# Shaping a minibinder against CutA

The binder covers a mixed surface on CutA, a divalent cation tolerance protein from Alphaproteobacteria. On one side, a target helix presents small side chains followed by a row of carboxylates. On the other, strands and loops gather aromatic rings beside further acidic groups, and nearby the end of another helix offers exposed backbone.

Target sequence: MSEIALVYVLFGDRASAETIARDMVEERLAACANLLGEGQSIYPWEGRVETASEVPVLFKTAPARRDALMAALAQRHGYDLPAILSWPVSTTPDYATWVMKEAAG

Starting binder, 76 residues: QNVTLENLSPEVAALLAEAKRLEGELEARKAAGESSRMFLGKLKFIKQVIRRVENGELTERRAKRHLRSAIKRARQ

In silico complex, binder last:
Amino acid sequence: MSEIALVYVLFGDRASAETIARDMVEERLAACANLLGEGQSIYPWEGRVETASEVPVLFKTAPARRDALMAALAQRHGYDLPAILSWPVSTTPDYATWVMKEAAG
Amino acid sequence: QNVTLENLSPEVAALLAEAKRLEGELEARKAAGESSRMFLGKLKFIKQVIRRVENGELTERRAKRHLRSAIKRARQ
């Protein structure tokens, strides 16, 4: 087994999600992005609980590229406090090799 | 090549003008008290896209893609 990084981020709409995800792959900050189905987010905001439709995106990238990917997402996301999370995951050696190659910069 | 304010294509110039018009509409709504996270997010996003285009950070293809996305989001 080999390790890669997952980065999870929610966007307020699909057009933003597609545009930013395409940038991250084109800039080789991520090997790929999986845009998931639109879901509801429930969160406190400015003293109230808001409900909003959001698009989750999962990025797969090299561990060495994770911080750069998260910083680029934070800069370009548009929210003041975007939900950008990451964790290491195990995967098969050939898939990890492919991820490392595509996210090498 | 990145676009600059000195070499905007007619299409990018038109998209940038529309984005600025929508930014102004969103600013007026903010001044009137609109404050949801999603609303503030669309305003910040369109401001960022305008800034990136004006600062020469994007190729023409990417500028069109980002401007169209920001316009669509602003109209939702």
């Amino acid at each position: 087994m080999s390790e890669i990084a997952l980065v999870y981020v929610l966007f307020g709409d699909r057009a933003s999600a597609e545009t930013i995800a395409r940038d991250m792959v084109e800039e080789r900050l991520a090997a790929c992005a999986n845009l998931l189905g639109e879901g509801q987010s429930i969160y406190p905001w400015e003293g109230r609980v808001e409900t909003a439709s959001e698009v989750p995106v999962l990025f797969k990238t090299a561990p060495a590229r994770r911080d750069a990917l998260m910083a680029a997402l934070a800069q370009r996301h548009g929210y003041d406090l975007p939900a950008i999370l990451s964790w290491p995951v195990s995967t098969t050696p050939d898939y990890a090799t492919w991820v490392m190659k595509e996210a090498a910069g | 090549q990145n676009v600059t304010l000195e070499n905007l294509s007619p299409e990018v110039a038109a998209l940038l003008a529309e984005a600025k018009r929508l930014e102004g509409e969103l600013e007026a709504r903010k001044a009137a008290g609109e404050s949801s996270r999603m609303f503030l997010g669309k305003l910040k996003f369109i401001k960022q896209v305008i800034r990136r285009v004006e600062n020469g950070e994007l190729t023409e293809r990417r500028a069109k893609r980002h401007l169209r996305s920001a316009i669509k989001r602003a109209r939702q």

The binder meets this surface mainly through its second and third helices and the loop leading into the second. Structures and outcomes alike are computed, not measured, with binding judged from each predicted interface. Every candidate edits the binder and is compared with the baseline, the best design so far, which changes only when a candidate improves on it.

## 1. Positions 37 and 61

With tryptophan in place of Arg37 and asparagine in place of Arg61, the candidate is predicted to bind more weakly. In the baseline, Arg37 lies against target Tyr43, Trp45 and Tyr79, pairs with Glu54 and hydrogen-bonds to the Leu81 backbone. Binder Arg61 pairs with target Glu26. Neither replacement can form a salt bridge, a plausible cost, but the candidate cannot be placed reliably, so its contacts are unknown.

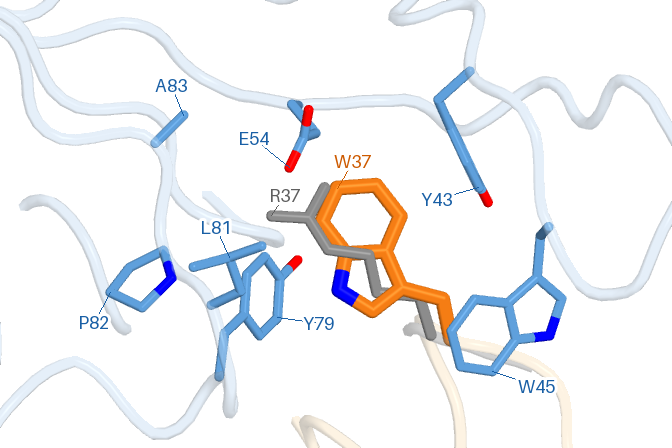
Tryptophan in place of Arg37, with the old side chain gray, the new one orange, and target residues including Tyr43, Trp45, Glu54 and Tyr79 blue. Only one of the repeated predictions is pictured each time, with dashes for its possible hydrogen bonds; only those that persist from model to model count as bonds in the text.

## 2. Positions 35 and 52

Lysine in place of Ser35 and glycine in place of Arg52 leave predicted binding about the same. Lys35 keeps the backbone hydrogen bond to target Trp45 and adds nothing. Gly52 removes a positive charge near target Arg76, but binder Phe45 and Gln48 lose some packing, perhaps offsetting that relief. Neither edit is kept.

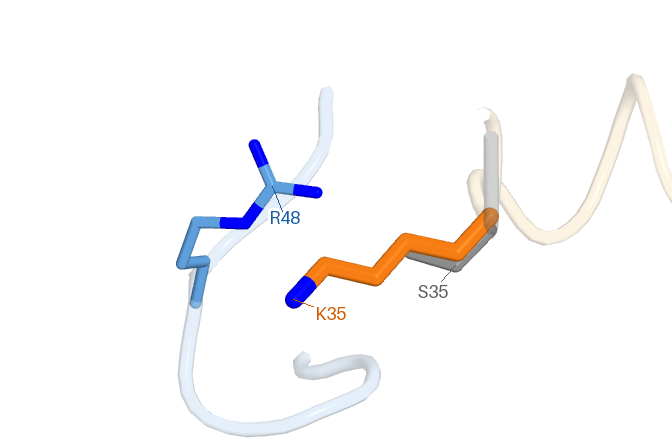
Lysine in place of Ser35, shown with target Arg48.

## 3. Positions 35 and 73

Carrying arginine in place of Ser35 and tryptophan in place of Arg73, this candidate is expected to be a much stronger binder. Arg35 retains the backbone bond and adds packing and a salt bridge with target Glu46. Position 73 gives up a salt bridge to target Asp13 and a hydrogen bond to Ser16, instead spreading its ring over Gly12, Asp13, Ser16 and Tyr79. Binder Gln76 also gains a hydrogen bond to target Asp13. The new charge pair, the broad ring or both could explain the gain. Both edits enter the baseline.

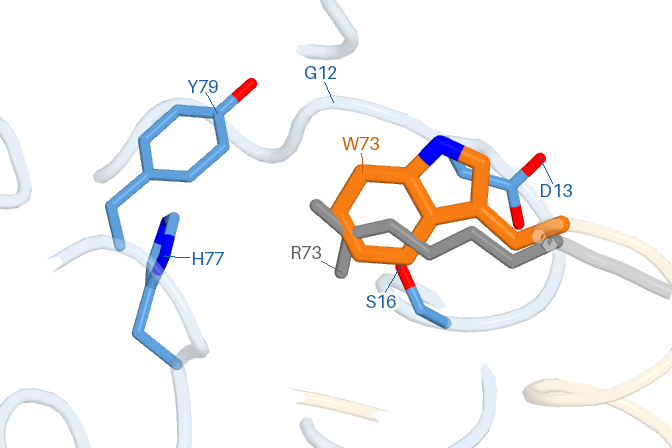
Tryptophan in place of Arg73, with target Gly12, Asp13, Ser16 and Tyr79.

## 4. Positions 23 and 38

The combination of serine in place of Glu23 and glutamine in place of Met38 is computed to be roughly neutral. Position 23, on the binder's first helix, has no lasting target contact in either form. Met38 rests on target Gly12, whereas glutamine hydrogen-bonds to Tyr79 and the Gly12 and Ser53 backbones and touches Ala52. Those bonds may merely repay the cost of stripping water from an amide, and binder Gln76 loses its bond to target Asp13. The baseline stands.

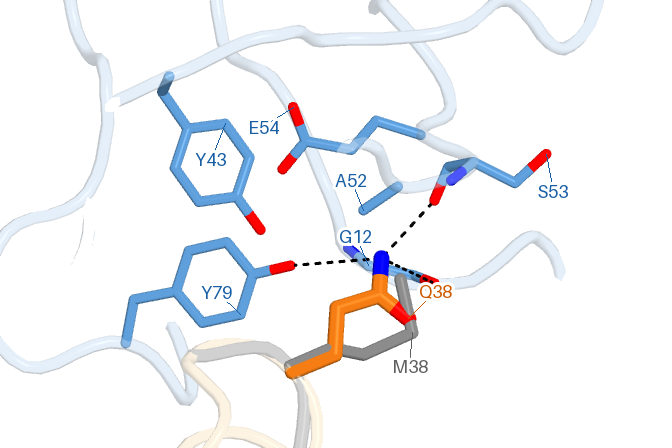
Glutamine in place of Met38, among target Gly12, Ala52, Ser53 and Tyr79.

## 5. Positions 48 and 66

With lysine in place of Gln48 and asparagine in place of His66, the design is predicted to bind more tightly. Gln48 engages target Arg76, while the lysine hydrogen-bonds to the backbones of Gln75 and His77. An amine should suit this spot, where a helix ends and leaves carbonyls exposed. Asn66 preserves histidine's packing on target Thr19 and its bond to Asp23. The contacts change more at 48, but neither edit is tested alone. Both are carried forward.

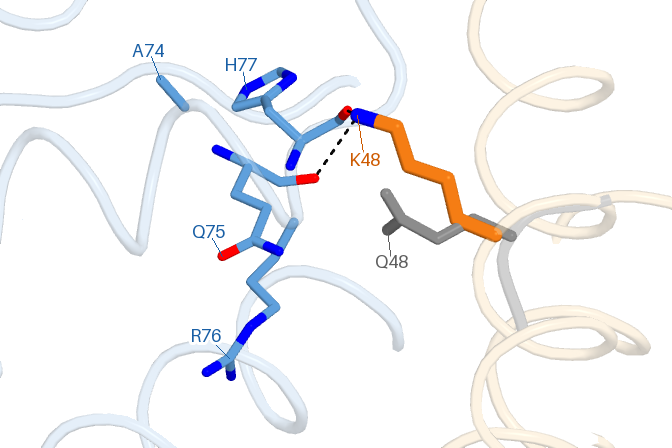
Lysine in place of Gln48, beside target Gln75, Arg76 and His77.

## 6. Positions 62 and 65

Isoleucine in place of Arg62, together with tyrosine in place of Arg65, is computed to be strongly unfavorable. Between them, the arginines form salt bridges with target Asp23, Glu26 and Glu27. Ile62 hardly reaches that acidic row, and Tyr65, although it lies against target Thr19 and hydrogen-bonds to Arg22, brings no charge. Lost charge pairing is the likely cause.

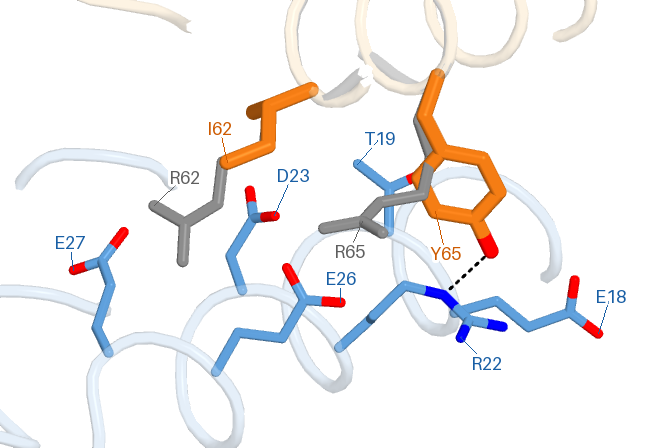
Isoleucine in place of Arg62 and tyrosine in place of Arg65, facing target Arg22, Asp23, Glu26 and Glu27.

## 7. Positions 37 and 40

Threonine in place of Arg37 and phenylalanine in place of Leu40 are expected to make a much weaker binder. Thr37 still touches target Tyr43 and Tyr79 but loses Trp45, the Glu54 salt bridge and the hydrogen bonds to Glu50 and Leu81. Phe40 meets target Trp45 as leucine does, while binder Arg35 loses its backbone bond there. The short, neutral threonine looks responsible, though the bulkier ring may contribute.

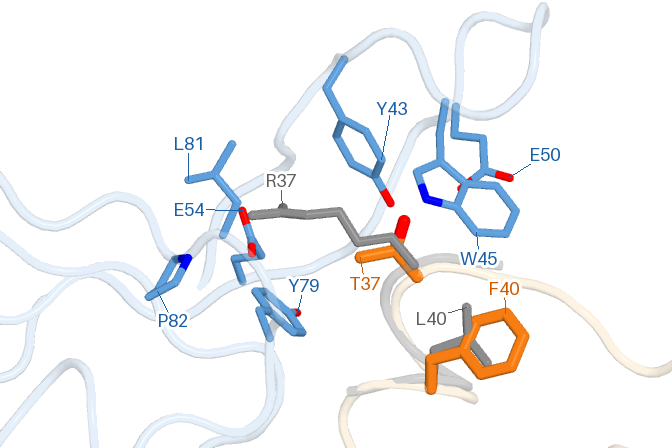
Threonine in place of Arg37 and phenylalanine in place of Leu40, with target Tyr43, Trp45, Glu54 and Tyr79.

## 8. Positions 69 and 72

Given asparagine in place of Ser69 and proline in place of Lys72, the candidate is predicted to bind far more weakly. Asn69 keeps serine's contacts with target Ala15 and Thr19, and Pro72 forfeits only a glancing touch on Ala15, so the direct contacts explain little. Proline lacks the backbone NH that a helix needs and may disturb the turn carrying binder Trp73. Asparagine could also be a tight fit.

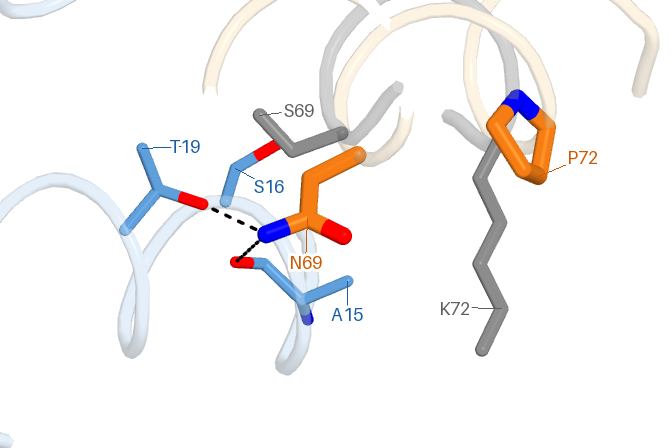
Asparagine in place of Ser69 and proline in place of Lys72, near target Ala15, Ser16 and Thr19.

## 9. Positions 52 and 61

Pairing tyrosine in place of Arg52 with histidine in place of Arg61 is computed to be unfavorable. Tyr52 stays against target Arg76 without the charge repulsion and adds a bond to the Gln75 backbone. His61 reduces the salt bridge with target Glu26 to a hydrogen bond. That may cost something, but the contacts do not clearly account for the decline.

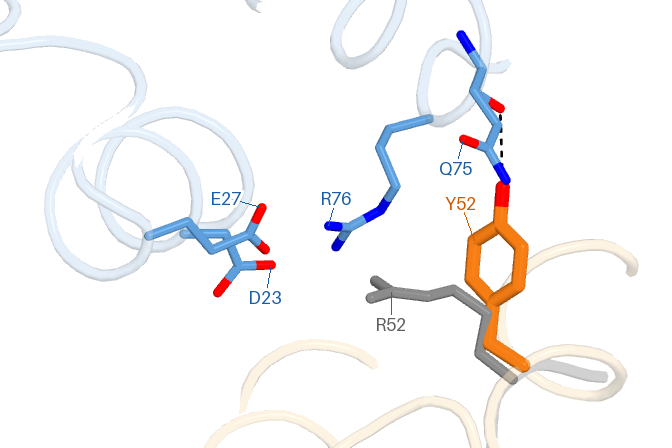
Tyrosine in place of Arg52, with target Asp23, Glu27, Gln75 and Arg76.

## 10. Positions 37 and 48

With glutamate in place of Arg37 and methionine in place of Lys48, a much weaker binder is expected. No dependable arrangement of the complex emerges, so any explanation rests on the old contacts. Glutamate would bring a negative charge toward target Glu54, and methionine's side chain cannot donate lysine's hydrogen bonds to the target backbone.

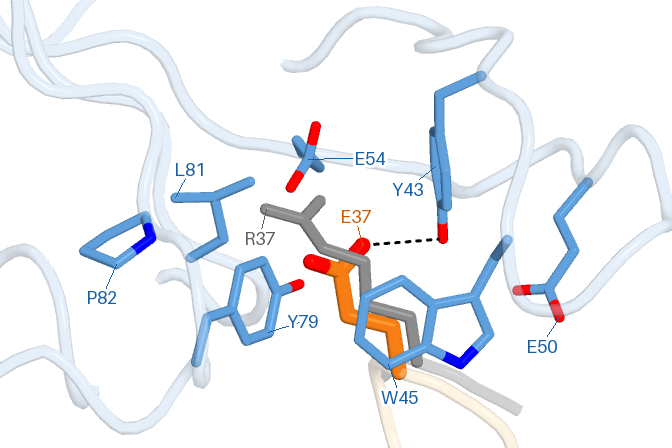
Glutamate in place of Arg37, with target Tyr43, Trp45, Glu54 and Tyr79.

## 11. Positions 35 and 37

This candidate has lysine in place of Arg35 and isoleucine in place of Arg37, and it is predicted to bind much more weakly. Lys35 still touches target Glu46, but without the salt bridge. Ile37 keeps contact with target Tyr43, Trp45 and Tyr79 while losing the polar links to Glu50, Glu54 and Leu81. Since the packing partners survive, hydrophobic contact alone appears insufficient here.

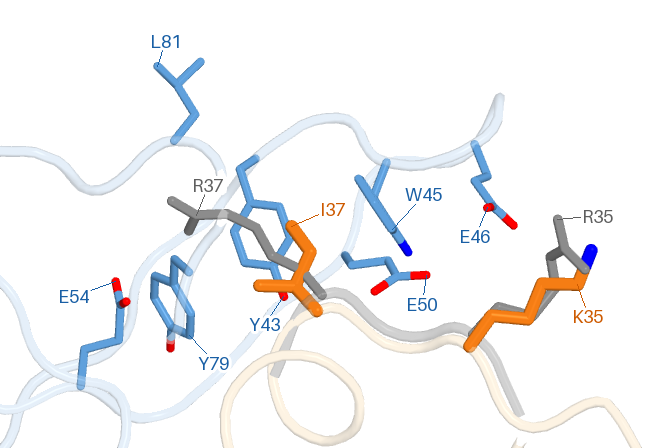
Lysine in place of Arg35 and isoleucine in place of Arg37, with target Trp45, Glu46, Glu54 and Tyr79.

## 12. Positions 38 and 61

Glutamine in place of Met38 and glutamate in place of Arg61 give essentially unchanged predicted binding. Gln38 again bonds to the backbones of target Gly12 and Ser53. Glu61 loses the pairing with target Glu26 and finds no stable partner. Either that salt bridge matters little or a gain at 38 masks its loss. Neither edit is adopted.

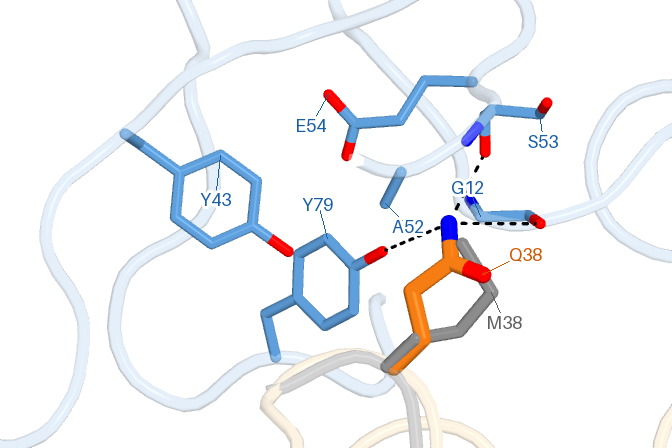
Glutamine in place of Met38, beside target Gly12, Ala52 and Ser53.

## 13. Positions 37 and 65

Serine in place of Arg37 with tyrosine in place of Arg65 is computed to be highly unfavorable. The candidate's position on the target is too uncertain for its contacts to be read. The edits remove the charges that pair with target Glu54 on one side and Asp23 and Glu26 on the other, plausibly loosening both regions at once.

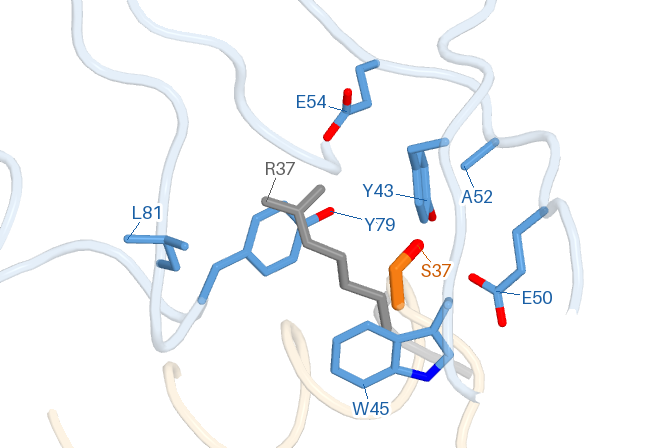
Serine in place of Arg37, overlaid on the baseline's pose, with target Tyr43, Trp45, Glu54 and Tyr79.

## 14. Positions 41 and 61

With proline in place of Gly41 and glutamate in place of Arg61, the design is expected to be a far weaker binder. Gly41 only grazes target Gly78 and Tyr79. Proline presses on Tyr79, while binder Arg37 loses target Trp45 and Glu54, and binder Arg35 loses its backbone bond. Glu61 again lacks a partner, but it is tolerated in candidate 12, so suspicion falls on proline distorting the second helix or its seating.

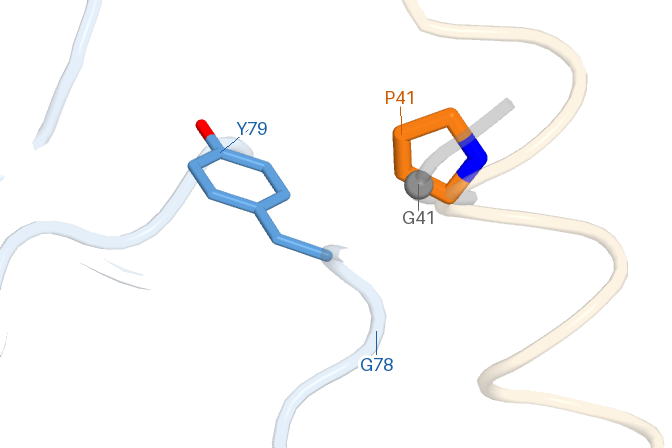
Proline in place of Gly41, next to target Gly78 and Tyr79.

## 15. Positions 72 and 76

The candidate bearing phenylalanine in place of Lys72 and histidine in place of Gln76 is predicted to bind far more weakly. In the baseline, Lys72 just brushes target Ala15, and binder Gln76 hydrogen-bonds to target Asp13. The new complex cannot be modelled with confidence, and these modest contacts do not explain so large a drop.

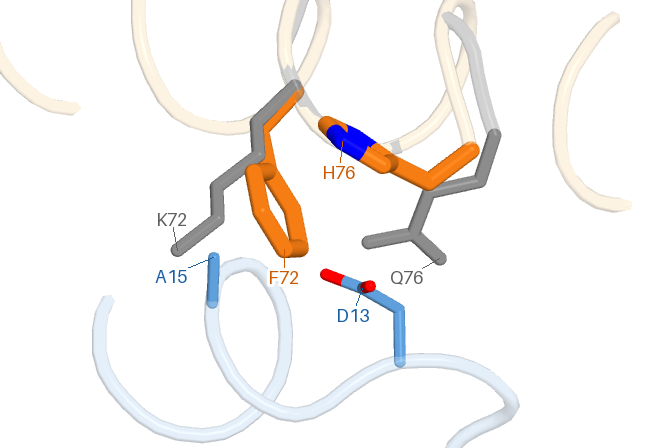
Phenylalanine in place of Lys72 and histidine in place of Gln76, overlaid on the baseline's pose, with target Asp13 and Ala15.

## 16. Positions 45 and 62

Valine in place of Phe45 and phenylalanine in place of Arg62 are computed to be very unfavorable together. Binder Phe45 sits against target Ser16 and Ile20, packing that the smaller valine loses. Phe62 lies over target Asp23 and Glu27 but cannot replace arginine's salt bridges. Binder Arg37 also loses its pairing with target Glu54. Both lost packing and lost charge probably contribute.

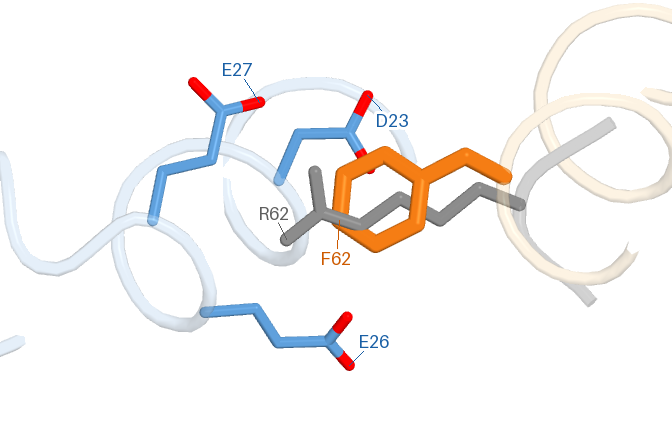
Phenylalanine in place of Arg62, opposite target Asp23, Glu26 and Glu27.

## 17. Positions 38 and 69

With glutamine in place of Met38 and alanine in place of Ser69, the candidate is expected to be a stronger binder. Gln38 trades methionine's packing on target Gly12 for bonds to the Gly12 and Ser53 backbones and contact with Ala52. Ala69 gives up serine's hydrogen bond to target Thr19 and nestles against Ala15 and Thr19, while binder Asn66 takes over bonding to that threonine. Gln38 brings no net gain in candidates 4 and 12, which points to alanine or the combination, although alanine is never tested alone. Both edits join the baseline.

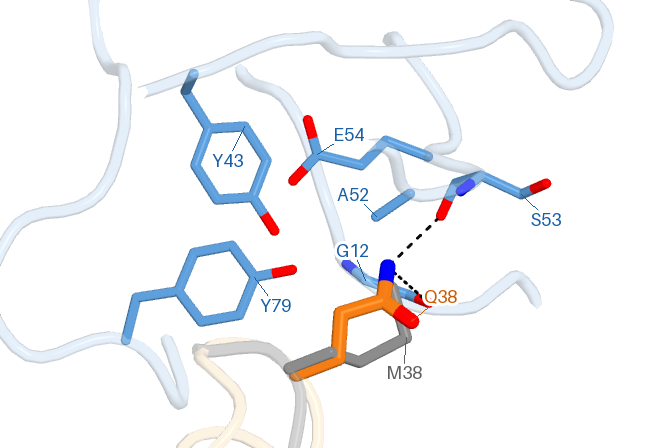
Glutamine in place of Met38, with target Gly12, Ala52, Ser53 and Tyr79.

## 18. Positions 48 and 51

Putting glutamine in place of Lys48 and glutamine in place of Arg51 yields a design predicted to bind more weakly. Gln48 returns to target Arg76, abandoning the backbone bonds to Gln75 and His77. Binder position 51 has no persistent target contact either way. Together with candidate 5, this supports lysine at 48, though removing Arg51's charge could matter at longer range.

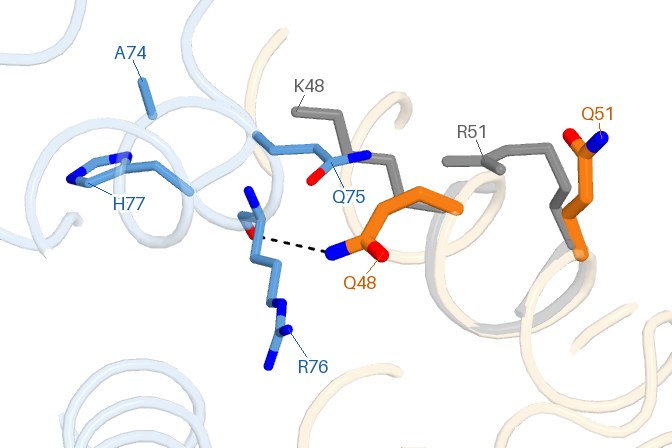
Glutamine in place of both Lys48 and Arg51, with target Gln75, Arg76 and His77.

## The resulting design

Candidate 17 is the best overall. It carries Arg35, Gln38, Lys48, Asn66, Ala69 and Trp73, has a confidently modelled interface, and is predicted to bind much more tightly than the starting design.

Final sequence: QNVTLENLSPEVAALLAEAKRLEGELEARKAAGERSRQFLGKLKFIKKVIRRVENGELTERRAKRNLRAAIKWARQ

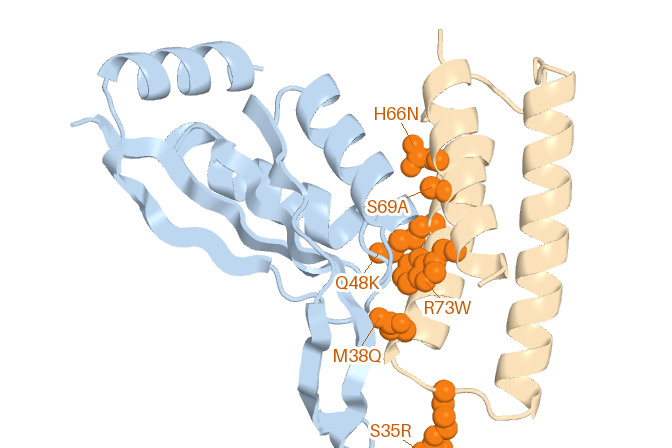
The whole final complex, with the target pale blue, the binder pale orange, and side chains that differ from the start as orange spheres.

## What CutA wants from a binder

The predictions most consistently favor arginine at binder position 37, where one side chain can lie against the target's aromatic rings, pair with Glu54 and bond to the Leu81 backbone. Every candidate replacing it fares worse, though each also carries another edit. They likewise favor arginines at 62 and 65 facing target Asp23, Glu26 and Glu27, and lysine at 48 for the exposed helix end. The case for Arg61 is less firm.

Around these, the favored binder has arginine at 35 reaching target Glu46, aromatic rings at 45 and 73 near target Ser16, and a small alanine at 69 against target Ala15 and Thr19. Amides at 38 and 66 supply hydrogen bonds. All these preferences come from paired edits, so their individual worth is uncertain.

The predictions argue against exchanging the central salt bridges for packing alone, shrinking binder Phe45, or putting proline into either contacting helix.